Mutations in a nanobody modelled against the toxin RelE

Target, the bacterial addiction module toxin RelE: MAFILILKPGAKKELDKLEYTDRIKAQIVLEIILEDPFSGKKLTGELPNQYSMRTWPFRIVYEIRKQQLIILILRIRHRKDAYR

Starting nanobody, numbered sequentially along the chain: DVQLVESGGGLVQAGGSLRVSCAASGRIFRLKIMGWFRQAPGKEREFVAAISWRNGSTYYADSVKGRFTISRDSAKNTVYLQMNSLKPEDTAVYYCAAISKGSPTILQLPQFYAYWGQGTQVTVSS

Predicted starting complex, target first:
């Protein structure tokens, strides 16, 4: 598997704003996506090749550019910090 | 093992150009990505550019796209960063770094780079 994972500027800022513990968890999810990018939930809609990986507490939206072997991270969303 | 040594840093006026180099030695067949990070005082290291050892594909941070060019001389096992149209905000210590074949390739995250040079200072005066 030879994919390269790249974060869009907005996603990089979202990652950098996370507290240390959450930032480490998000980075682990990025490794999971890199290892098996097609295991995410394929998003239906107008934009093809977009996927979502949900691993509590994060939902990460990414695009697979298969010909370039690039995984482009579009958003990193913290599910919620409310009562759980 | 792998060693990375930067050279070519210095003082340059805004609008000027500078080329920094990174010579790789040792077990360089272990490398798949070589690249550059930079760190300004009080800031975290940030990704600048990378080049794939296998196919020569290049990647750039948005802040340097169109101004910086990464290249490699495979005969010399050396990677270059040509920096044009330099701005004071480009002032930083520039680090050469590399990802080994066994590591995840996440370009902007320095923790996935196994090898690092000592850094070379680039200072852009106004």
């Amino acid at each position: 598997m030879a994919f390269i994972l790249i974060l869009k500027p907005g996603a990089k800022k979202e990652l950098d704003k996370l507290e240390y513990t959450d930032r480490i968890k998000a980075q682990i999810v990025l490794e999971i996506i890199l290892e098996d990018p097609f295991s995410g939930k394929k998003l239906t809609g107008e934009l093809p090749n977009q996927y979502s990986m949900r691993t509590w507490p994060f939902r990460i939206v990414y695009e697979i550019r298969k010909q370039q072997l690039i995984i482009l991270i579009l958003r990193i969303r913290h599910r919620k910090d409310a009562y759980r | 093992d792998v060693q990375l040594v930067e050279s070519g840093g210095g003082l340059v006026q805004a609008g000027g150009s500078l080329r920094v180099s990174c010579a790789a030695s040792g077990r360089i067949f272990r490398l798949k990505i070589m690249g550059w990070f930079r760190q300004a005082p009080g800031k975290e290291r940030e990704f600048v550019a990378a080049i794939s050892w296998r196919n020569g594909s290049t990647y750039y941070a948005d802040s340097v796209k169109g101004r910086f060019t990464i290249s490699r001389d495979s005969a010399k096992n050396t990677v270059y960063l040509q920096m044009n149209s330099l701005k004071p905000e480009d002032t930083a210590v520039y680090y050469c770094a590399a990802i080994s074949k066994g590591s995840p390739t996440i370009l902007q995250l320095p923790q996935f780079y196994a090898y690092w040079g000592q850094g070379t200072q680039v200072t852009v005066s106004s």

All structures and changes in binding described here were computed from predicted interfaces, and none was measured.

1. I106T+Q111L was predicted to bind far more weakly than the starting design, which remained the running best. In the binder's CDR3, Ile106 had rested against target Leu5, Leu30 and Leu34, and Gln111 had hydrogen-bonded to target Gln27. The mutant could not be placed reliably. Threonine brings a hydroxyl to a hydrophobic patch and leucine cannot form the side-chain hydrogen bond, so either mutation could have been responsible.

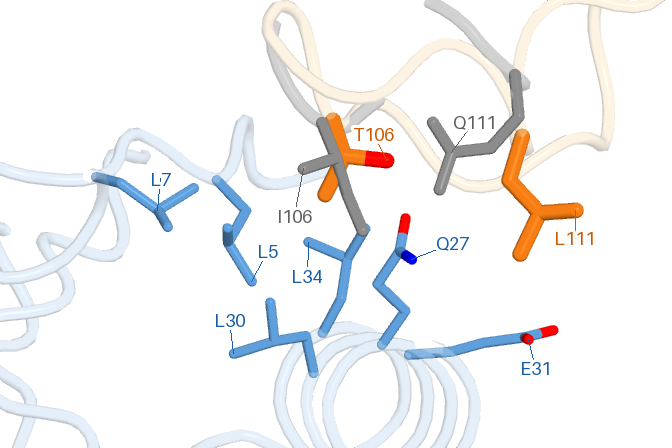
I106T+Q111L near target Leu5, Gln27, Leu30 and Leu34, with old side chains gray, new ones orange and target residues blue. Dashes in these pictures mark polar contacts in a single prediction; only those that persist from model to model count as bonds in the text.

2. The calculation strongly disfavored T105S+L109P and found no dependable binding mode. Binder Thr105 had contacted target Ile4 and paired its backbone with target Leu5, while binder Leu109 had met target Leu15 and Gln27. Serine lacks threonine's methyl group, and proline shortens the side chain and constrains the backbone, possibly distorting CDR3.

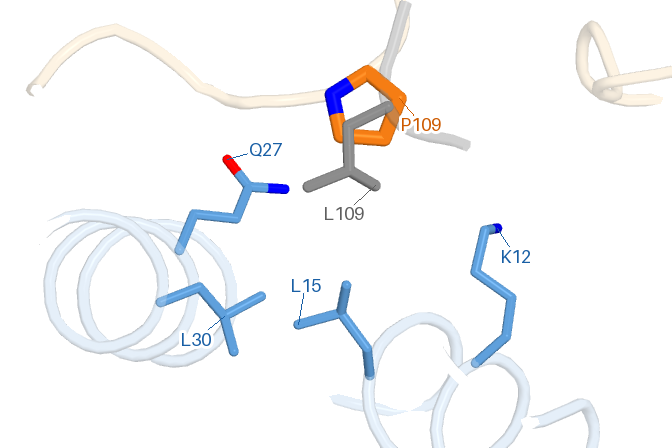
L109P, laid onto the earlier design's pose, with target Lys12, Leu15, Gln27 and Leu30.

3. I106V+L109R ranked far worse than the running best, and its position on the target was uncertain. Valine kept binder position 106 hydrophobic but offered less bulk to the target's leucine cluster. Arginine put a long, charged side chain where binder Leu109 had touched target Leu15. Both changes may have weakened the nonpolar fit.

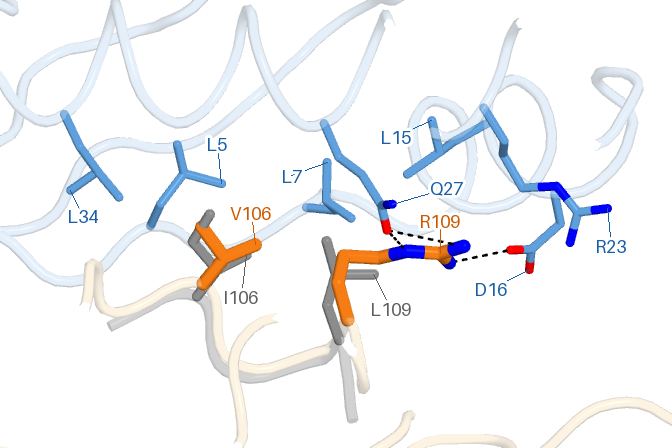
I106V+L109R with target Leu5, Leu15, Asp16, Arg23, Gln27 and Leu34.

4. T105A+I106K was predicted to be severely damaging, with no convincing complex. Alanine removed the branched binder side chain next to target Ile4. Lysine introduced a charge facing target Leu5, Leu30 and Leu34, which offer nothing to compensate for its lost hydration. That mismatch is a plausible cause, although it was not tested alone.

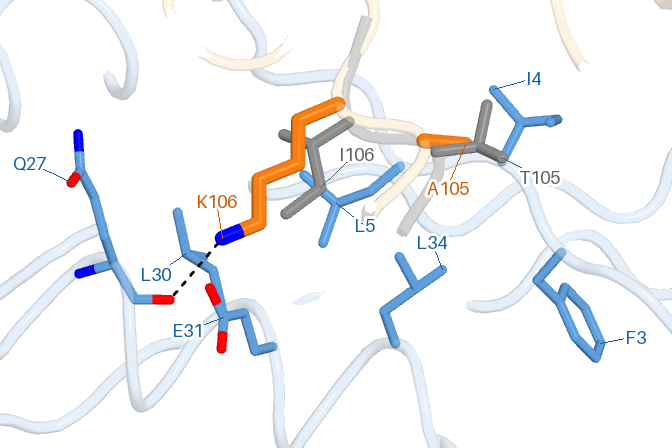
T105A+I106K with target Ile4, Leu5, Leu30 and Leu34.

5. R54V+Q108W was expected to reduce affinity sharply, and the mutant found no settled orientation. Binder Arg54, in CDR2, had made no consistent contact. Binder Gln108 had lain against target Ile6, Leu7 and Lys12 and hydrogen-bonded to that leucine's backbone. Its replacement is therefore the likelier cause, since a rigid indole could hardly reproduce the reach and geometry of the amide.

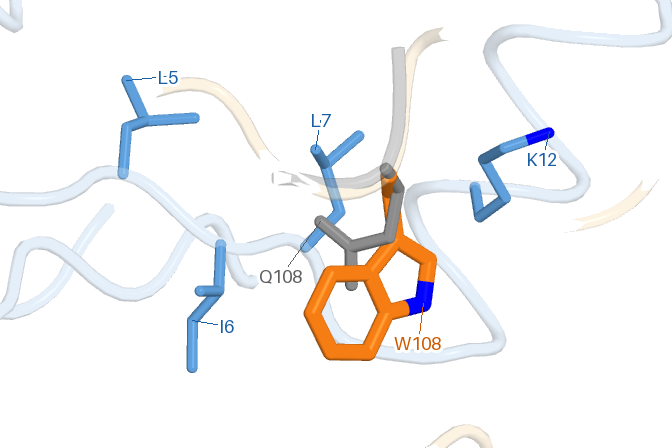
Q108W with target Leu5, Ile6, Leu7 and Lys12.

6. L109R+F112Y was predicted to bind more weakly. Binder Arg109 retained contact with target Leu15 and gained a salt bridge to target Asp16 and a hydrogen bond to target Gln27, but also approached the like-charged target Arg23. Binder Tyr112 kept the phenylalanine's contact with target Glu31 and added a hydrogen bond to it. Repulsion and desolvation may have outweighed these polar gains. Because Arg109 allowed a defined complex here, it probably did not account for mutant 3 alone.

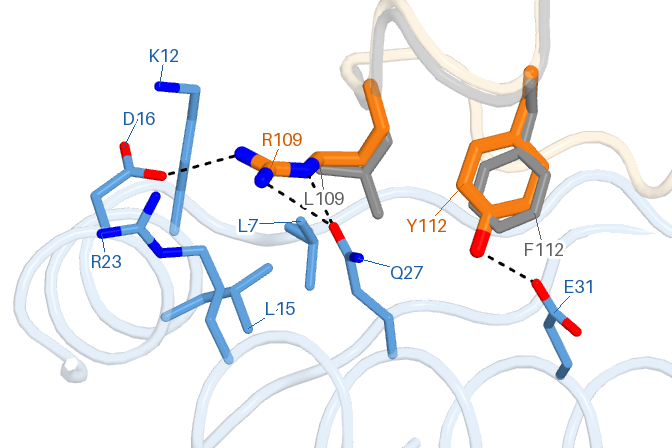
L109R+F112Y with target Leu15, Asp16, Arg23, Gln27 and Glu31.

7. For Y59E+Q108L the ranking was far worse, and no reliable arrangement emerged. Tyr59, in the binder's CDR2, had covered target Ile4 and Ile6, a nonpolar surface poorly suited to glutamate. Leucine at binder position 108 was similar in size to glutamine but could not hydrogen-bond through its side chain to the backbone of target Leu7.

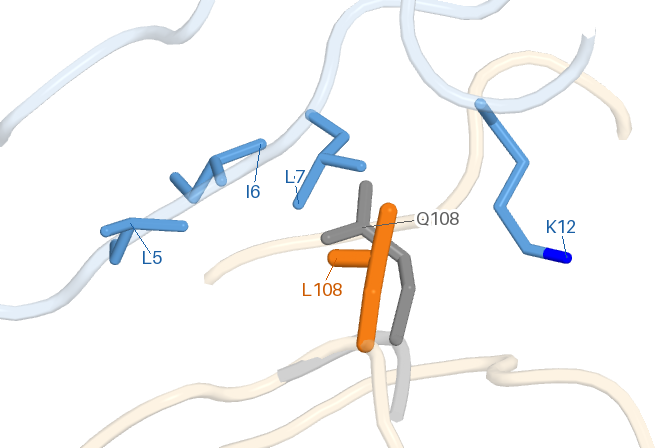
Q108L with target Leu5, Ile6, Leu7 and Lys12.

8. T105I+Q108Y was heavily disfavored by the calculation, which left its placement unresolved. Isoleucine at binder position 105 seems chemically compatible with target Ile4, though it is larger than threonine. Tyrosine again replaced the amide of binder Gln108, and as in mutant 5, a ring may have fitted poorly beside target Leu7 and Lys12.

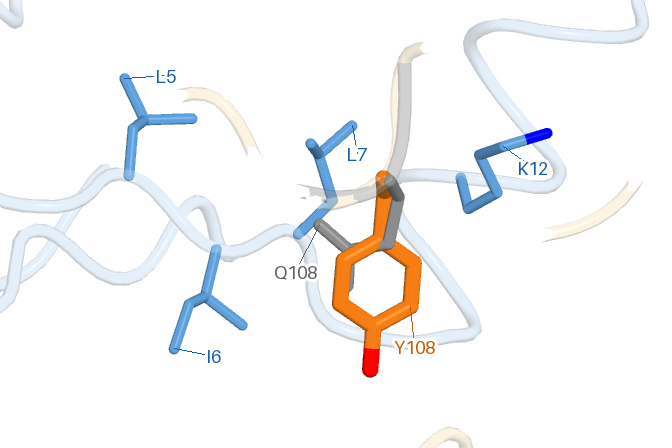
Q108Y with target Leu5, Ile6, Leu7 and Lys12.

9. A large loss of affinity was predicted for P104R+L107S, which lacked a credible binding mode. Binder Pro104 had touched target Glu31, and binder Leu107 had lain over target Ile4 and Ile6 while pairing its backbone with target Leu5. Serine would leave those isoleucines largely uncovered. Any attraction between the new arginine and the target's Glu31 was apparently insufficient.

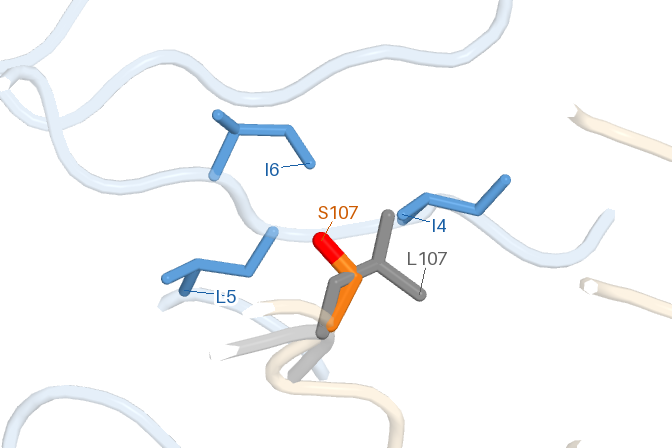
L107S with target Ile4, Leu5 and Ile6.

10. P104S+T105V was predicted to bind more tightly and became the running best. Binder Ser104 exchanged the proline's contact with target Glu31 for one with target Leu34 and hydrogen-bonded to the backbone of target Phe3. Binder Val105 kept the contacts with target Ile4 and Leu5 and added backbone pairing with target Phe3. Lys32 and Ile33 of the binder now met target Ile4, while binder Tyr59 lost that contact and binder Leu109 left target Leu15. Removing proline may have let CDR3 extend its pairing along the target strand, with valine supplying threonine's shape in nonpolar form. Neither mutation was tested separately.

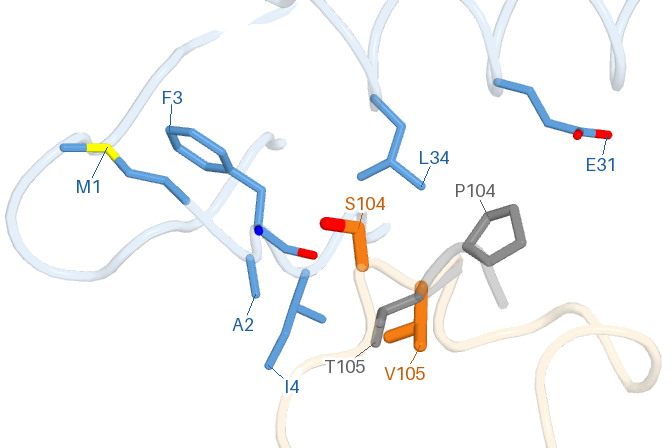
P104S+T105V with target Phe3, Ile4, Glu31 and Leu34.

11. V105N+Q111L ranked far worse than mutant 10. Binder Asn105 still contacted target Ile4 and paired with target Leu5, but its bond to the target Phe3 backbone was no longer of the backbone-to-backbone kind. Binder Leu111 touched target Gln27 without hydrogen-bonding. Binder Lys32 and Ile33 lost target Ile4, and framework Asp62 lost target Pro9. Weaker strand pairing and the missing bond at position 111 may have outweighed new contacts from binder Ser104 to target Glu31 and from binder Tyr59 to target Ile4.

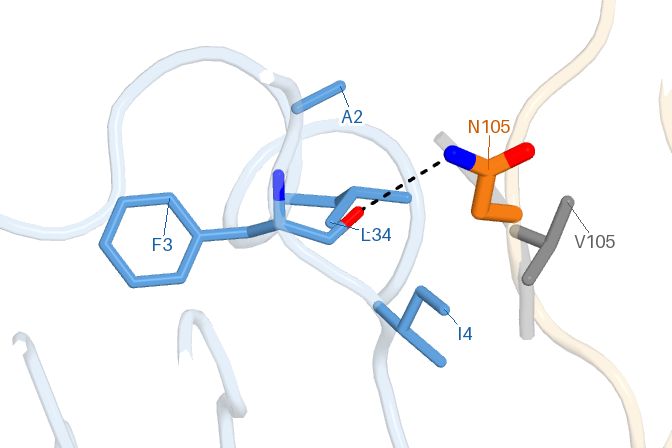
V105N with target Ala2, Phe3, Ile4 and Leu34.

12. S100G+V105P was expected to reduce affinity. Binder position 100 made no lasting contact with either side chain. Binder Pro105 retained the contacts with target Ile4 and Leu5, but both it and binder Ser104 lacked the earlier hydrogen bonds to target Phe3. Proline has no backbone NH to donate, which probably cut the strand pairing short, although glycine may also have loosened the loop.

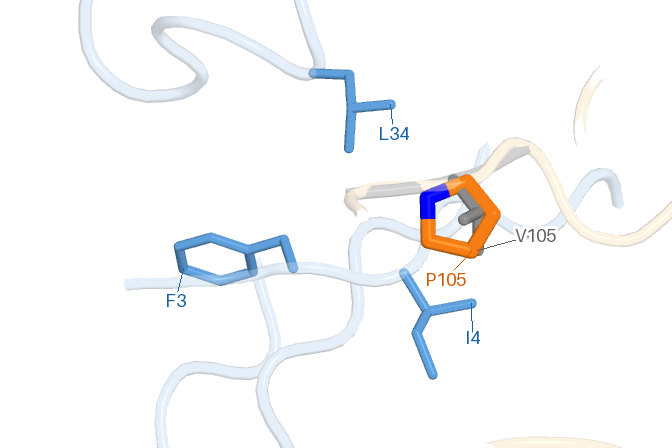
V105P with target Phe3, Ile4 and Leu34.

13. The calculation disfavored S103E+L109I. Binder Ser103 had only grazed target Ala2 and Phe3, and glutamate grazed only the alanine. Binder Ile109 still met target Gln27. The clearer losses were nearby, as binder Ser104 and Val105 gave up their hydrogen bonds to target Phe3, and binder Gln111 its bond to target Gln27. The new charge or the altered branching may have shifted CDR3.

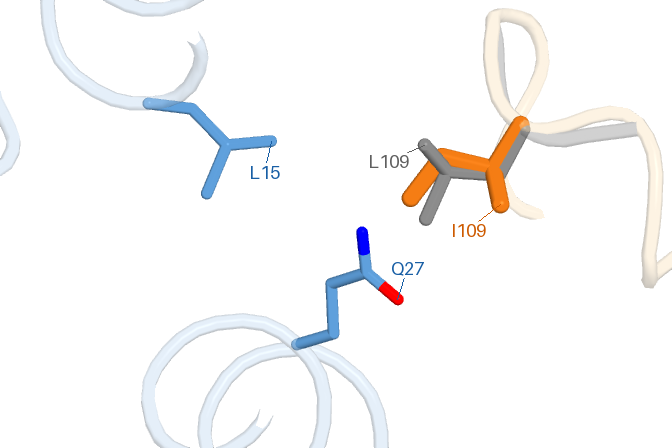
L109I with target Leu15 and Gln27.

14. L31I+Y59L was predicted to be advantageous, and it replaced mutant 10 as the running best. Binder position 31, in CDR1, had no steady interaction with the target before or after. Binder Tyr59 had rested on target Ile6, whereas the smaller leucine only brushed it. These contacts do not explain the gain, which may reflect an indirect effect on the binder's loops.

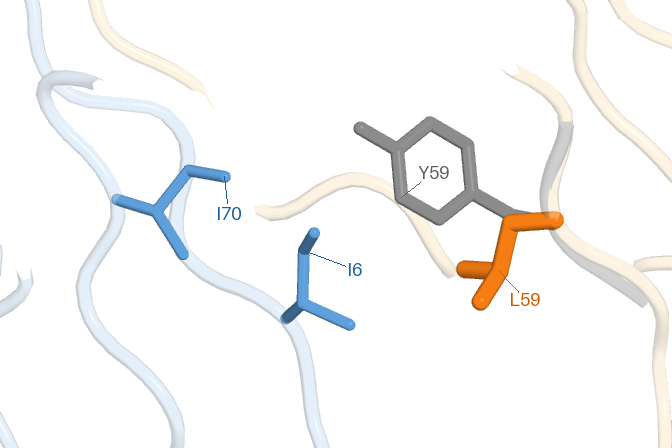
Y59L with target Ile6 and Ile70.

15. K32E+L109V was predicted to bind more weakly than mutant 14. Binder Lys32 had lain against target Ile4 and binder Leu109 against target Gln27, and each shorter replacement scarcely reached its partner. Hydrogen bonds from binder Ser104 to target Phe3 and from binder Gln111 to target Gln27 also disappeared. The latter was lost in mutant 13 too, suggesting that a β-branched residue at binder position 109 unsettles this part of the loop.

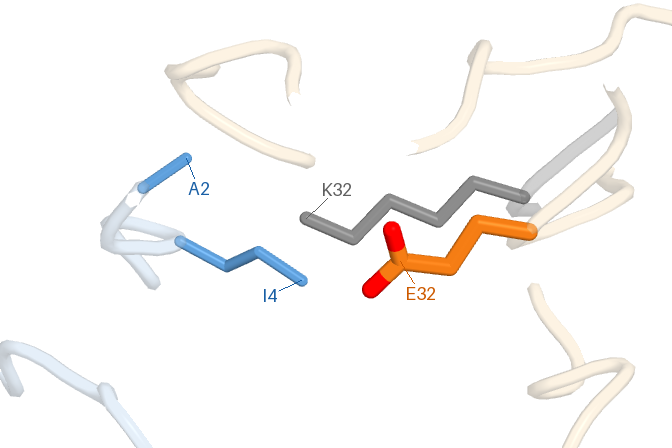
K32E with target Ala2 and Ile4.

16. V105R+Q108L ranked far worse, and the model could not dock it with confidence. Arginine replaced the compact binder valine beside target Ile4 with a long, charged side chain. Leucine, as in mutant 7, removed the binder amide that had bonded to the backbone of target Leu7. Both ends of the strand-pairing segment were thus probably disturbed.

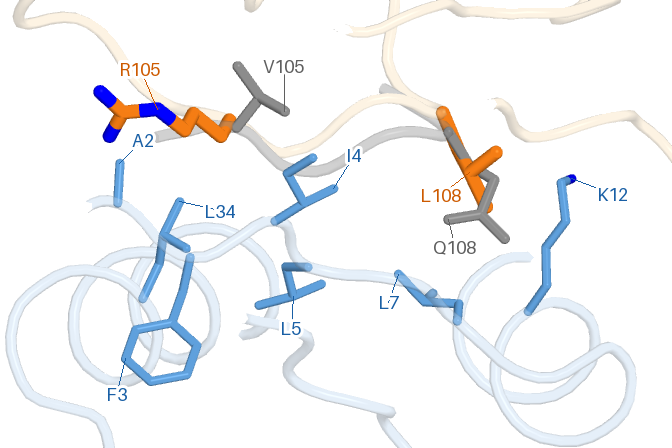
V105R+Q108L with target Phe3, Ile4, Leu5, Leu7 and Lys12.

17. V105R+L109G was predicted to be highly damaging and likewise gave no well-defined complex. Glycine removed the binder side chain that had met target Gln27 and made CDR3 more flexible. The recurrence of this result with binder Arg105 suggests that a bulky cation is unsuited to the surface at target Ile4, though both partner mutations were plausible causes themselves.

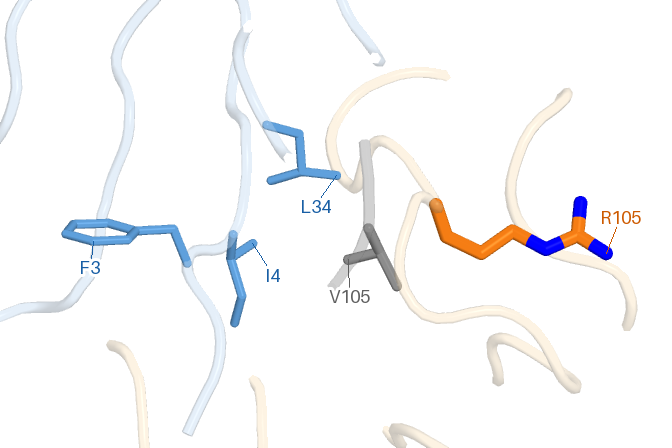
V105R with target Phe3, Ile4 and Leu34.

18. S104N+Q111R was predicted to be tolerated, ranking about level with mutant 14, which remained the running best. Like serine, binder Asn104 hydrogen-bonded to the backbone of target Phe3 and touched target Leu34. Binder Arg111 preserved the hydrogen bond to target Gln27 and added a salt bridge to target Glu31. Keeping the existing bonds may explain the tolerance, while the added charge pair brought no evident net benefit.

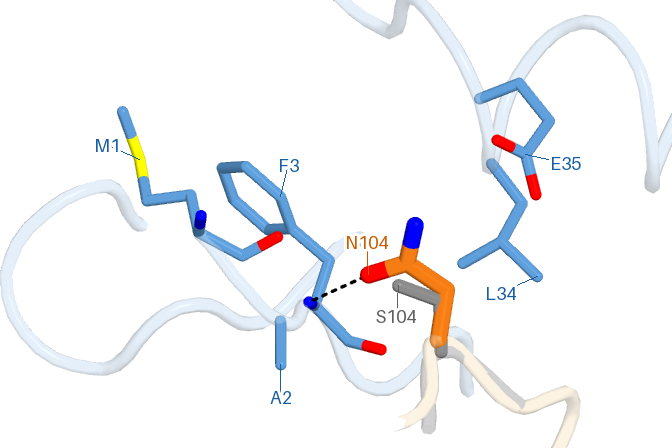
S104N with target Ala2, Phe3, Leu34 and Glu35.

19. G102Y+L109H was expected to reduce affinity greatly, and its binding mode was indeterminate. Binder Gly102 had made only slight contact with target Ala2, and tyrosine may have crowded that spot or restricted the bend of the loop. Histidine put a polar ring in place of binder Leu109 beside target Gln27. Their contributions could not be separated.

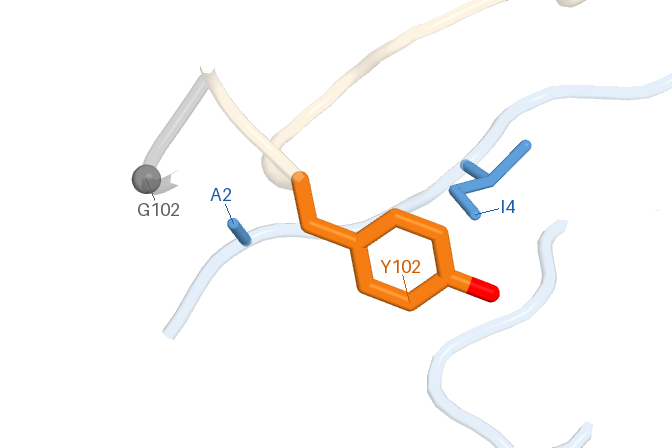
G102Y, laid onto the earlier design's pose, with target Ala2 and Ile4.

The best design overall was mutant 14, carrying L31I+Y59L+P104S+T105V. It ranked far better than the starting design, and its interface was predicted with confidence.

Final sequence: DVQLVESGGGLVQAGGSLRVSCAASGRIFRIKIMGWFRQAPGKEREFVAAISWRNGSTLYADSVKGRFTISRDSAKNTVYLQMNSLKPEDTAVYYCAAISKGSSVILQLPQFYAYWGQGTQVTVSS

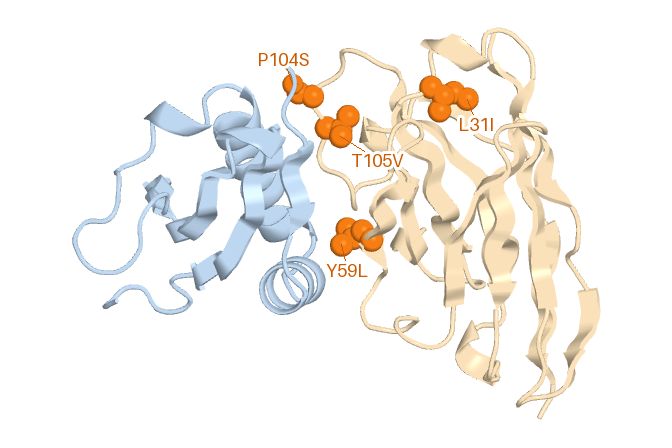
The final complex, with the target pale blue, the binder pale orange and side chains that differ from the start as orange spheres.

The predictions favor a binder whose CDR3 runs along the target's N-terminal strand, with Val105 and Leu107 pairing their backbones with target Phe3 and Leu5. They favor a small polar residue at binder position 104, serine or asparagine, bonded to the target Phe3 backbone, and compact valine at 105 against target Ile4. Binder Ile106 and Leu107 supply hydrophobic bulk for target Leu5, Leu30 and Ile6, while the Gln108 amide reaches the target Leu7 backbone.

Along the target helix, the preferred binder residues were leucine at 109 and a hydrogen-bonding glutamine or arginine at 111, both facing target Gln27, with Phe112 against target Glu31. At the edges, binder Lys32 met target Ile4, framework Asp62 met target Pro9, and framework Glu44 formed a salt bridge with target Arg23.

Because mutations came in pairs, these preferences are inferences. The calculations argue against proline or a charge at binder position 105, smaller or polar side chains at 106 and 107, and replacing Gln108 or Leu109. Mutants with extra salt bridges showed no predicted advantage, so preserving the backbone pairing and its hydrophobic neighbors appears to matter more.